# Redesigning an Antibody Fv Interface on a PadR Family Transcriptional Regulator

The target was a PadR family transcriptional regulator from Gemmatimonadota.

Target sequence: MKKRLAGFEELVLLATGSLGEEAYGVTVQQRLEAETGSAVALGAVYAVLDRLERKGYVRSAWGEATPRRGGRRKRMFRVTAPGVTALRAMGRIRSRLALLHRDQT

Starting antibody Fv, heavy chain (HC) and light chain (LC): VH: EVQLVESGGGLVQPGGSLRLSCATSGYTFSSAYLHWMRQAPGKGLEWVAGIATLSGTISYADSVKGRFTISVDKSKNTLYLQMNSLRAEDTAVYYCARTNYYVIGGFLKISYVWGQGTLVTVSS VL: DIQMTQSPSSLSASVGDRVTITCRASQDIDSYLNWYQQKPGKAPKLLIYYASSLESGVPSRFSGSGSGTDYTLTISSLQPEDFATYYCQQFGERPYTFGAGTKVEIK

Backbone model:
Amino acid sequence: MKKRLAGFEELVLLATGSLGEEAYGVTVQQRLEAETGSAVALGAVYAVLDRLERKGYVRSAWGEATPRRGGRRKRMFRVTAPGVTALRAMGRIRSRLALLHRDQT
Amino acid sequence: EVQLVESGGGLVQPGGSLRLSCATSGYTFSSAYLHWMRQAPGKGLEWVAGIATLSGTISYADSVKGRFTISVDKSKNTLYLQMNSLRAEDTAVYYCARTNYYVIGGFLKISYVWGQGTLVTVSS
Amino acid sequence: DIQMTQSPSSLSASVGDRVTITCRASQDIDSYLNWYQQKPGKAPKLLIYYASSLESGVPSRFSGSGSGTDYTLTISSLQPEDFATYYCQQFGERPYTFGAGTKVEIK
């Protein structure tokens, strides 16, 4: 049985996907904070991204250095095809449950 | 409803300049990737330039680097393409397009909206 | 830059035929691929995104498959309104390049 995405893992994976090739820890954090209205710790974002990478749901590479942070390179993330499949599986579960609520009326 | 409307196309001599505009409505530019594509008469699609509104990252096709400049005026909700040193091979219908990544009902989705196009003809 | 090799460049088919169009990327694009339909004088219309996800309002006779470098668009039973030019586009990395297109013509 494949392990399902935890709630916060799913949010991080969705935020990463919604950023395309612009995804790194800070942009993922900012997207999550904008969409949830709550503060999100950067360390928690990286811990989840590392876990998602170990599961094969994201892939990372080091990007170009930027002048803003003293020229340090950013670790960039993209959602993998397995990651998209995992998100799709969770979305189907939500859709099925939503239909049950409508059908009960 | 999101609409993209291009303007600024026309006839221009080789070596001349034009500025294309793409006005958007019913939409904010946050987290969008904005593009210019073109299609020469009877030919395929070519990606010309893009700007990511979140990071400000700009990219160009090699065929236009150094001659074309993409920009956005967020206050006017308008995308621009400044085209300089125009050549006959730049003759095409130019489309603006918007790509958004978003989530609905837990599904990751992509929205692509294309304008109707504006014709640029570079001829003596 | 990622090169997209699309084949065939054109094909002739009859209503009801199964049509298959392929795209090969010069490097792994991890299913970051779209399929578009374009009719003369019109802007391209998205059919498939993320290699296999059907866009809203697109008939189920359209399907996408593939992974890595090799991708396929299939029309299971060609209809009169499907005669058009089809393009793939990768969006794994900038510049977001297109295939050269496949013109599907009536036989």

Residues are numbered sequentially along each chain. Every structure and every change in binding described here was computed by a model that scores predicted interfaces; none was measured.

## HC Tyr33Ser / LC Ser31Ile

The first candidate changed HC Tyr33 in CDR-H1 to serine and LC Ser31 in CDR-L1 to isoleucine. It outperformed the starting design in silico and became the reference. HC Tyr33 had made no lasting contact with the target, whereas HC Ser33 formed a hydrogen bond to target Glu21. LC Ser31 had only grazed target Ala81; LC Ile31 packed against Ala81 and Val84, on a target helix. A small polar group beside an acid and a greasy one beside nonpolar side chains are both sensible pairings, and either may have contributed. The pair was not separated.

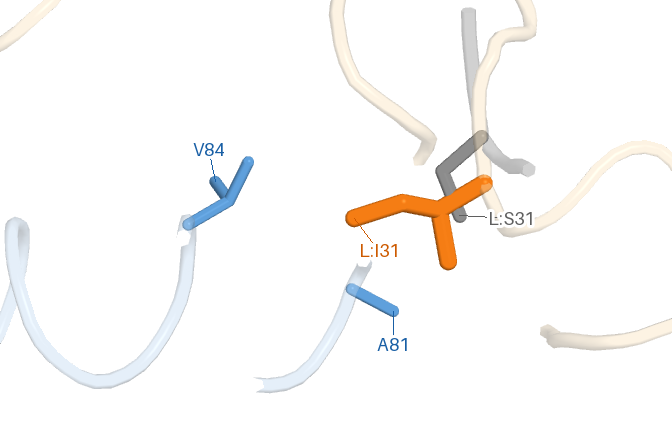
LC Ser31Ile beside target Ala81 and Val84, with the old side chain in gray, the new one in orange and the target's residues in blue. In every panel, a dashed line is a polar contact in that particular model; the text follows the consensus of the predictions, so the two can differ.

## LC Gly92Asp / LC Glu93Phe / LC Arg94Tyr

Three neighbors in CDR-L3 changed together: LC Gly92 to aspartate, LC Glu93 to phenylalanine and LC Arg94 to tyrosine. Computed binding went up again, so all three were carried forward into a new reference. LC Asp92 kept the backbone hydrogen bond to target Arg78 and added a salt bridge with Arg59. LC Glu93 had no settled contact, but LC Phe93 packed across Arg59, Ser60, Ala61, Met76, Phe77 and Arg78 on the target's strands. LC Arg94 gave up a salt bridge with Glu21, and LC Tyr94 replaced it with a hydrogen bond and packing. The binder also shifted, bringing HC Ser33 and HC His35 into fuller contact with the target's acidic loop. The broad new nonpolar contact probably helped, though no single change can take the credit.

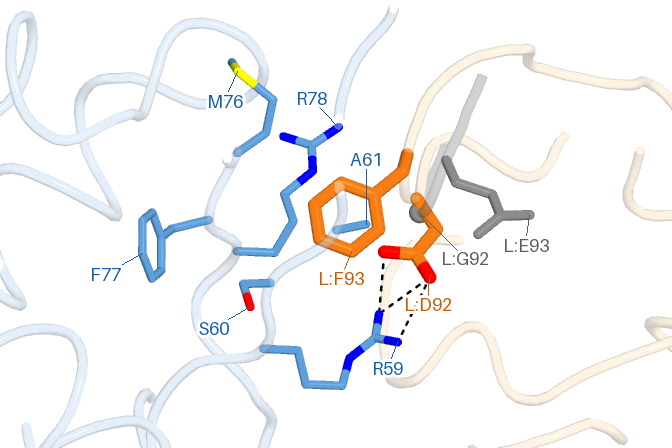
LC Glu93Phe and LC Gly92Asp near target Arg59, Ser60, Ala61, Met76, Phe77 and Arg78, with the old binder laid onto the new pose.

## HC Leu54Tyr / HC Val103Tyr / HC Leu108Met

This candidate altered HC Leu54 in CDR-H2 to tyrosine, and in CDR-H3 HC Val103 to tyrosine and HC Leu108 to methionine. It underperformed the reference in silico, which therefore stood. HC Tyr54 kept its backbone hydrogen bond to target Glu22 and reached further, to Leu19 and Thr27. HC Tyr103 gained a hydrogen bond to the backbone of Leu87 but no longer packed on Gly17 and Ser18. HC Met108 exchanged Gly17 for Val79. Elsewhere, HC Ser33 lost its hydrogen bond to Glu22. The larger side chains may have disturbed a close fit, but the mixed contacts do not settle the matter.

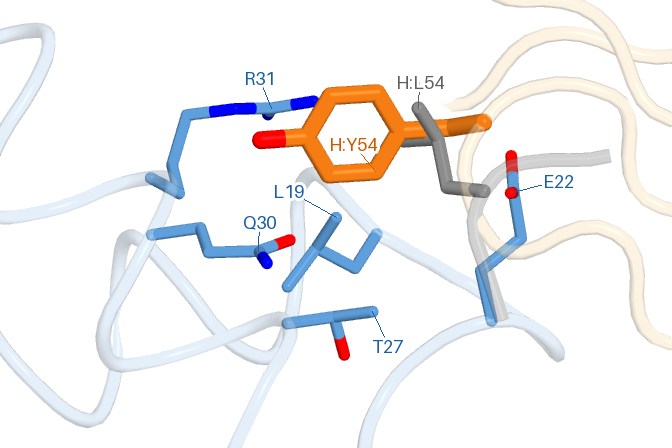
HC Leu54Tyr near target Leu19, Glu22, Thr27, Gln30 and Arg31.

## HC Thr53Asn / LC Phe93Tyr

Here HC Thr53 in CDR-H2 became asparagine and LC Phe93 became tyrosine. The pair was predicted to destabilize the complex, and the reference was kept. HC Asn53 preserved the backbone hydrogen bond to target Glu22. LC Tyr93, by contrast, exchanged its wide packing surface for one hydrogen bond to Arg59. The binder moved, and HC Ser33 and HC His35 lost contacts with the acidic loop. The added polarity of tyrosine probably suited this largely nonpolar patch less well than phenylalanine did.

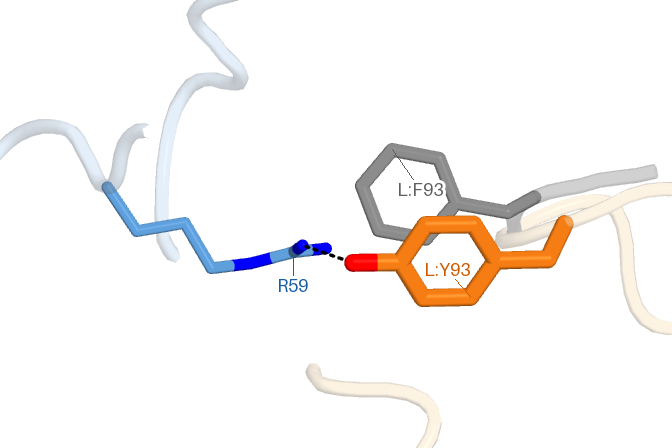
LC Phe93Tyr near target Arg59, with the old binder laid onto the new pose.

## HC Phe107Val / LC Phe93Ser

Two phenylalanines were cut back: HC Phe107 in CDR-H3 to valine and LC Phe93 to serine. Computed binding went down sharply, leaving the reference in place. HC Phe107 had packed on target Arg88, which HC Val107 scarcely reached. LC Ser93 had no steady contact where LC Phe93 had covered six residues. The binder again shifted away from full contact with Glu21 and Glu22. Loss of aromatic surface at both sites is a likely cause, with the shares unknown.

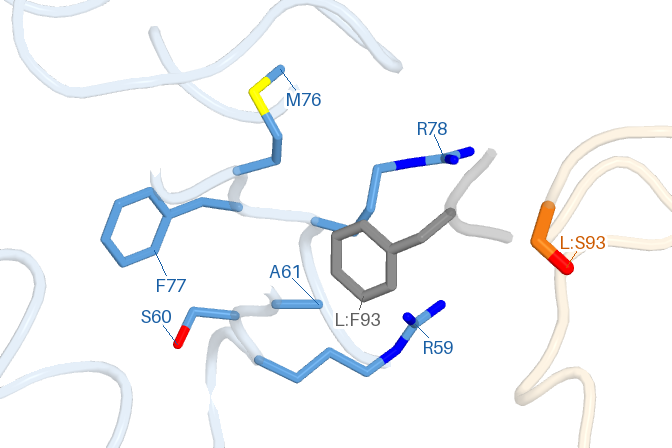
LC Phe93Ser near target Arg59, Ser60, Ala61, Met76, Phe77 and Arg78.

## HC Gly106Met / LC Phe93Pro / LC Tyr96Arg

HC Gly106 in CDR-H3 became methionine, while in CDR-L3 LC Phe93 became proline and LC Tyr96 became arginine. The candidate underperformed in silico, and the reference did not change. HC Met106 turned a glancing contact into packing on target Glu10, Leu14, Leu87, Met90, Gly91 and Arg94. LC Pro93, however, had no settled contact. LC Tyr96 had hydrogen-bonded to Glu21 and Arg78; LC Arg96 formed a salt bridge with Glu21 but sat near the like charge of Arg78. HC Ser33 also lost its bonds to the acidic loop. The extra packing at one end evidently did not make up for the losses elsewhere.

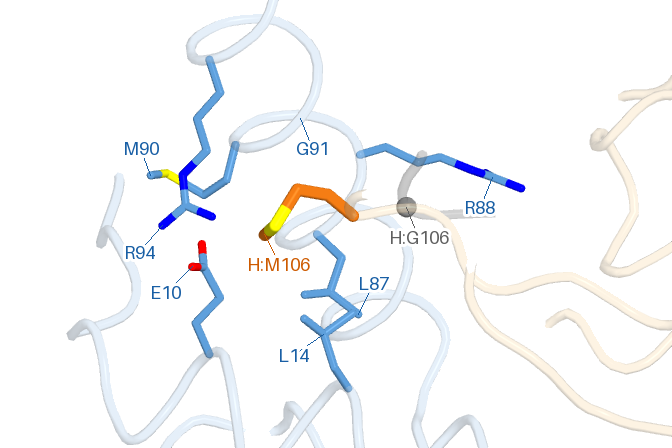
HC Gly106Met near target Glu10, Leu14, Leu87, Arg88, Met90, Gly91 and Arg94.

## HC Val103Ala / LC Phe93Asn

The next changes were HC Val103 to alanine and LC Phe93 to asparagine. Together they were predicted to destabilize the complex, so neither was adopted. HC Val103 had packed on target Leu14, Gly17 and Ser18; the smaller HC Ala103 kept only Leu14. LC Asn93 made no lasting contact, and the shifted binder lost bonds from HC Ser33 and HC His35. Both changes removed nonpolar surface, which fits the result without dividing the blame.

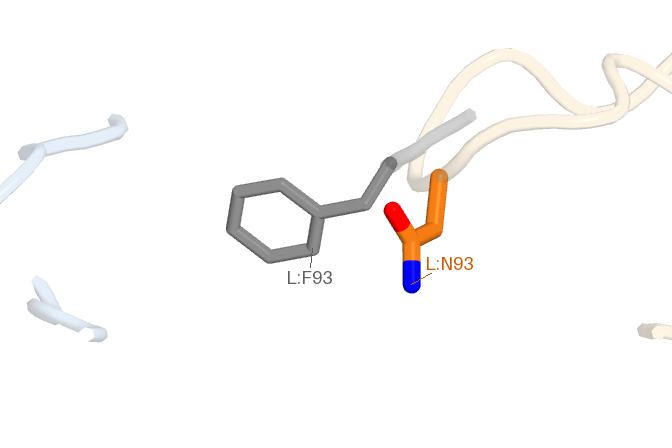
LC Phe93Asn with the old binder laid onto the new pose, where no target residue lies close enough to be drawn.

## LC Asp28Gly / LC Tyr96Thr

LC Asp28 in CDR-L1 was changed to glycine and LC Tyr96 to threonine. In silico, this candidate fell short of the reference, which was retained. LC Asp28 had merely grazed target Arg59, so little was lost directly there. LC Thr96 kept neither of the hydrogen bonds that LC Tyr96 had made to Glu21 and Arg78. HC Tyr101 gained a hydrogen bond to Arg78 as the binder shifted, but HC Ser33 and HC His35 lost theirs to the acidic loop. The shorter threonine side chain probably could not do the tyrosine's work.

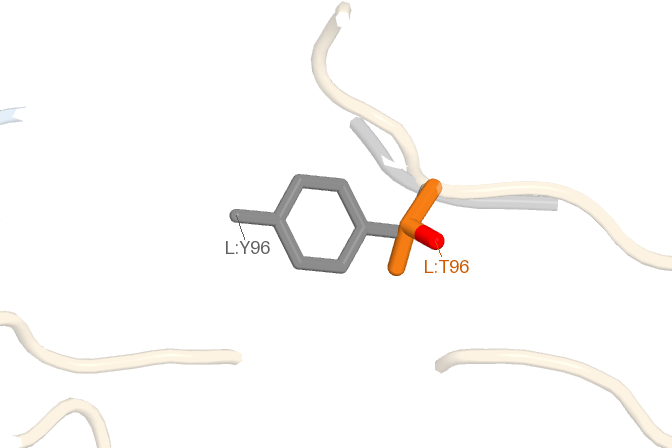
LC Tyr96Thr with the old binder laid onto the new pose, where no target residue lies close enough to be drawn.

## HC Ile58Val / LC Phe93Ile

HC Ile58 in CDR-H2 became valine and LC Phe93 became isoleucine. The predicted complex was again less stable than the reference, which remained in use. HC Ile58 had only brushed target Glu64, and HC Val58 made no steady contact. LC Ile93 is nonpolar, as phenylalanine is, yet all the packing on the strands vanished and the binder shifted. This suggests that greasiness alone was not enough at LC position 93 and that the aromatic ring mattered, although the HC change was also present.

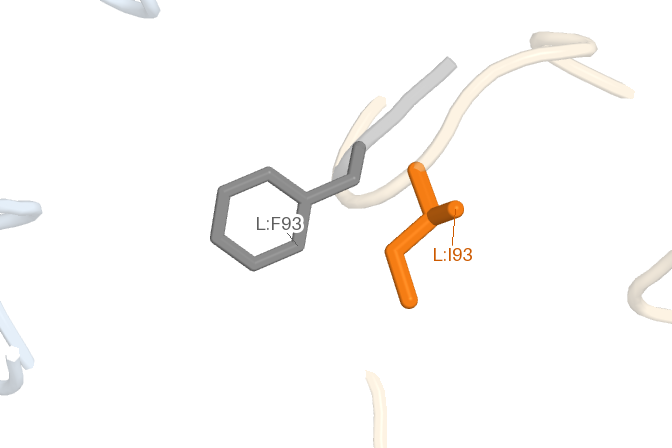
LC Phe93Ile with the old binder laid onto the new pose, where no target residue lies close enough to be drawn.

## LC Ile31Glu / LC Tyr32Gln / LC Tyr96Pro

Three light-chain changes came together: LC Ile31 to glutamate, LC Tyr32 to glutamine and LC Tyr96 to proline. Computed binding dropped by a large margin, and the reference held. LC Ile31 had packed on target Ala81, LC Tyr32 had packed on Arg78 and Val79 with a hydrogen bond to the backbone of Val79, and LC Tyr96 had bonded to Glu21 and Arg78. The model could not place the new binder reliably, so there were no trustworthy new contacts to compare. Replacing nonpolar and aromatic groups with charged or polar ones may have contributed.

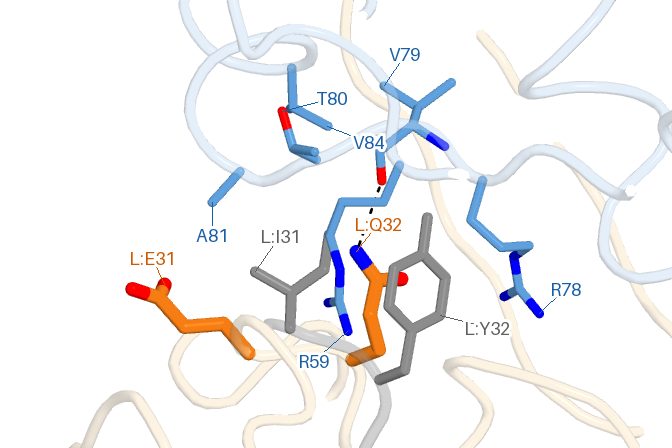
LC Tyr32Gln and LC Ile31Glu near target Arg59, Arg78, Val79, Thr80, Ala81 and Val84.

## HC Ser33Asp / HC Ser59Leu / LC Phe93Tyr

HC Ser33 became aspartate, HC Ser59 in CDR-H2 became leucine, and LC Phe93 became tyrosine once more. The candidate underperformed by a wide margin, and the reference stayed put. HC Ser33 had hydrogen-bonded to target Glu21 and Glu22; HC Asp33 instead placed a negative charge near Glu22. HC Ser59 had barely met Glu64, and HC Leu59 made no steady contact. LC Tyr93 had none either, and backbone hydrogen bonds from HC Thr53 and HC Leu54 to Glu22 disappeared. Repulsion between like charges is a plausible reason for much of the drop.

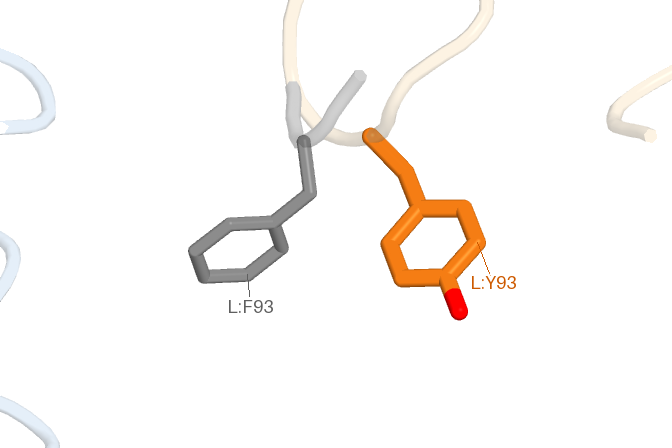
LC Phe93Tyr with the old binder laid onto the new pose, where no target residue lies close enough to be drawn.

## HC Val103Gln / HC Gly106Tyr / LC Phe93Val

In this candidate HC Val103 became glutamine, HC Gly106 became tyrosine and LC Phe93 became valine. It was predicted to weaken the complex, so the reference was unchanged. HC Gln103 still packed on target Leu14 and Ser18 but lost Gly17. HC Tyr106 gained a hydrogen bond to Glu10 and packing on Glu10, Leu14, Leu87, Arg88 and Gly91. LC Val93 made no steady contact, and the salt bridge between LC Asp30 and Arg59 was lost. Valine's smaller, ringless side chain probably left the strand patch poorly covered.

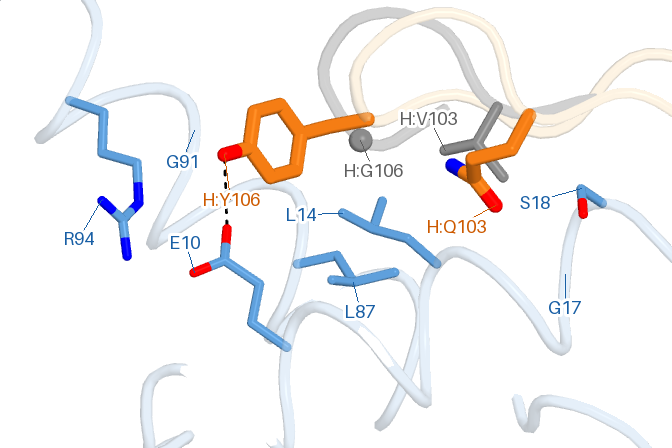
HC Gly106Tyr and HC Val103Gln near target Glu10, Leu14, Gly17, Ser18, Leu87, Gly91 and Arg94.

## HC Thr53Ser / HC Ser55Asp / LC Tyr32Phe

HC Thr53 was changed to serine, HC Ser55 in CDR-H2 to aspartate and LC Tyr32 to phenylalanine. Computed binding went down heavily, and the reference was kept. HC Ser53 lost the backbone hydrogen bond to target Glu22. HC Ser55 had bonded to Glu22 and Lys74 and packed on Glu22 and Tyr24; HC Asp55 gained a salt bridge with Lys74 but lost its contacts with Glu22. LC Phe32 still packed on Arg78 but gave up Val79, including the hydrogen bond to its backbone. An added acid so near Glu22 was probably unfavorable, even with a lysine at hand.

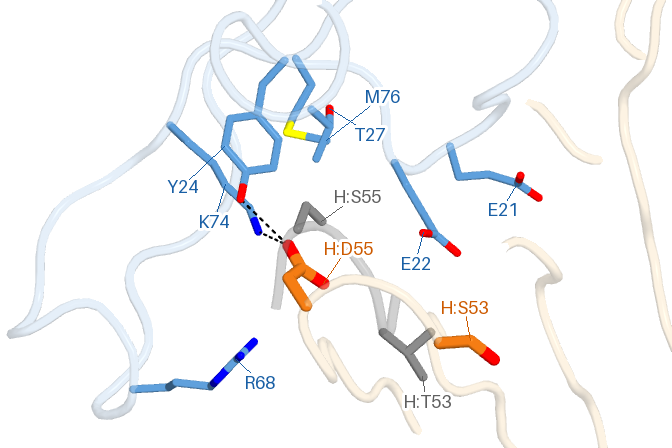
HC Ser55Asp and HC Thr53Ser near target Glu21, Glu22, Tyr24, Thr27, Arg68, Lys74 and Met76.

## HC Tyr101Arg / HC Val103Thr / LC Asp30Tyr

HC Tyr101 in CDR-H3 became arginine, HC Val103 became threonine and LC Asp30 in CDR-L1 became tyrosine. The result was a much less stable predicted complex, and none of the changes was carried forward. HC Arg101 formed a salt bridge with target Glu21 but lay near the like charge of Arg78. HC Thr103 kept only Leu14. LC Asp30 had held a salt bridge with Arg59 and a hydrogen bond to the backbone of Ala81; LC Tyr30 merely packed on Arg59. Exchanging an acid for a neutral group beside one arginine, and adding a positive charge near another, fits the poor result.

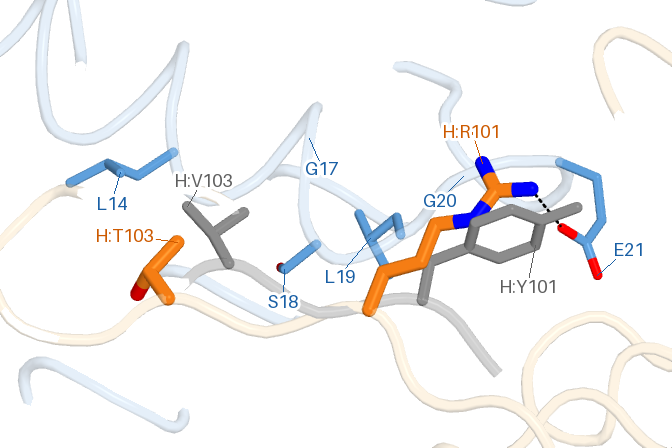
HC Tyr101Arg and HC Val103Thr near target Leu14, Gly17, Ser18, Leu19, Gly20 and Glu21.

## HC Ser59Arg / LC Tyr96His

This candidate paired HC Ser59 to arginine with LC Tyr96 to histidine. It underperformed the reference in silico and was set aside. HC Arg59 only brushed target Glu21, much as HC Ser59 had only brushed Glu64. LC His96 made no steady contact, losing the hydrogen bonds to Glu21 and Arg78, while the shifted binder lost those of HC Ser33 and HC His35. Histidine is aromatic and polar but smaller than tyrosine, which may explain the lost reach.

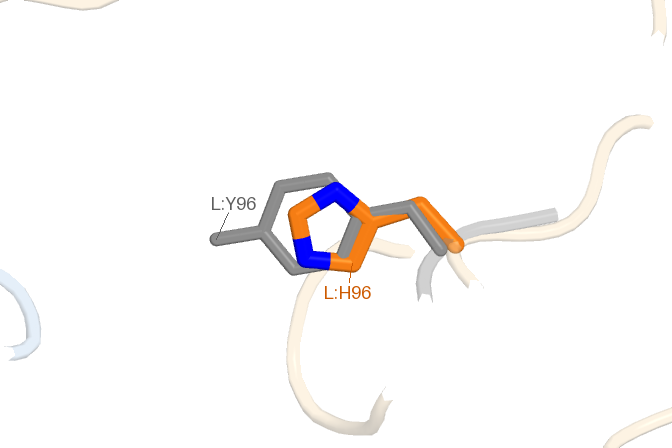
LC Tyr96His with the old binder laid onto the new pose, where no target residue lies close enough to be drawn.

## HC Ala52Arg / HC Leu54His / HC Thr99Asn

Three heavy-chain residues changed: HC Ala52 and HC Leu54 in CDR-H2 to arginine and histidine, and HC Thr99 in CDR-H3 to asparagine. The complex was predicted to be less stable, and the reference stood. HC Arg52 packed on target Glu21 as well as Glu22. HC His54 kept its earlier contacts and added Thr27 and a hydrogen bond to Tyr24. HC Asn99 barely met Glu21, as before. The changed positions therefore do not explain the decline; the loss of HC Ser33's contacts with Glu21 and Glu22 in the shifted pose may be part of it.

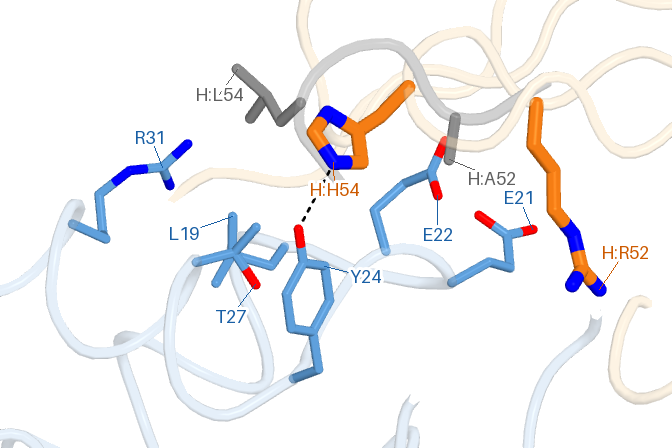
HC Leu54His and HC Ala52Arg near target Leu19, Glu21, Glu22, Tyr24, Thr27 and Arg31.

## HC Ser55Gly / HC Val103Ile / LC Tyr32Gly

HC Ser55 became glycine, HC Val103 became isoleucine and LC Tyr32 became glycine. Computed binding went down, and the reference was retained. HC Gly55 kept the backbone hydrogen bonds to target Glu22 and Lys74 but lost the side chain's bond and packing. HC Ile103 touched only Leu14. LC Gly32 lost every contact with Arg78 and Val79, and the salt bridge from LC Asp30 to Arg59 also went. Removing two useful side chains probably cost more than the slightly larger HC Ile103 could return.

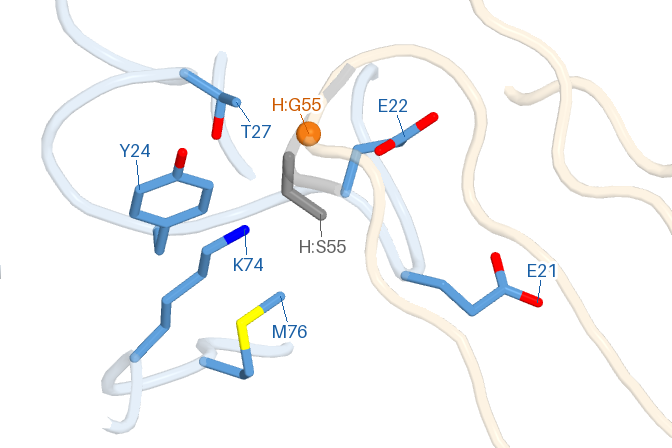
HC Ser55Gly near target Glu21, Glu22, Tyr24, Thr27, Lys74 and Met76.

## The Final Design

The overall best was the reference set by LC Gly92Asp/Glu93Phe/Arg94Tyr, which also carried HC Tyr33Ser and LC Ser31Ile. It outperformed the starting design in silico by a large margin, with a confidently predicted interface.

Final antibody Fv: VH: EVQLVESGGGLVQPGGSLRLSCATSGYTFSSASLHWMRQAPGKGLEWVAGIATLSGTISYADSVKGRFTISVDKSKNTLYLQMNSLRAEDTAVYYCARTNYYVIGGFLKISYVWGQGTLVTVSS VL: DIQMTQSPSSLSASVGDRVTITCRASQDIDIYLNWYQQKPGKAPKLLIYYASSLESGVPSRFSGSGSGTDYTLTISSLQPEDFATYYCQQFDFYPYTFGAGTKVEIK

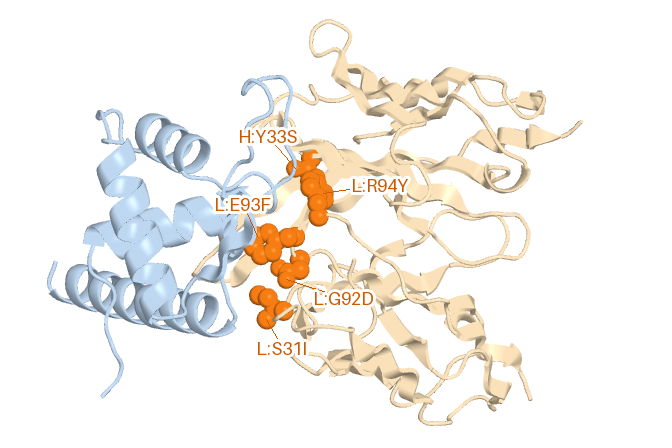
The whole final complex, with the target in pale blue, the binder in pale orange and the side chains that differ from the start as orange spheres.

## What This Target Wants from a Binder

The predictions favored three kinds of contact. At the target's acidic loop, Glu21 and Glu22, they favored small polar side chains at HC 33 and HC 55 and tyrosines at HC 101, LC 94 and LC 96. Aspartate at HC 33 or HC 55 came with large predicted losses, so added acids are best avoided there, though each arrived with other changes. Arginine was no easy remedy: at HC 52, HC 101 and LC 96 it appeared only in weaker candidates.

Across the strands from Arg59 to Ala61 and Met76 to Arg78, the predictions favored phenylalanine at LC 93. Tyrosine, serine, proline, asparagine, isoleucine and valine all appeared there in losing candidates, always with partners. The consistent pattern suggests a need for a ring that is also nonpolar. Nearby, aspartates at LC 30 and LC 92 suited Arg59, tyrosine at LC 32 served Arg78 and Val79 through both its ring and its hydrogen bond, and isoleucine at LC 31 suited Ala81.

Along the helix at Leu14, Gly17 and Ser18, valine at HC 103 was the best residue tried; smaller, larger and more polar substitutes all lost some of that packing, again in combinations. Finally, larger residues at HC 106 gained many contacts without a better predicted result. More contact in one place was no substitute for keeping the acidic loop and the strand patch engaged together.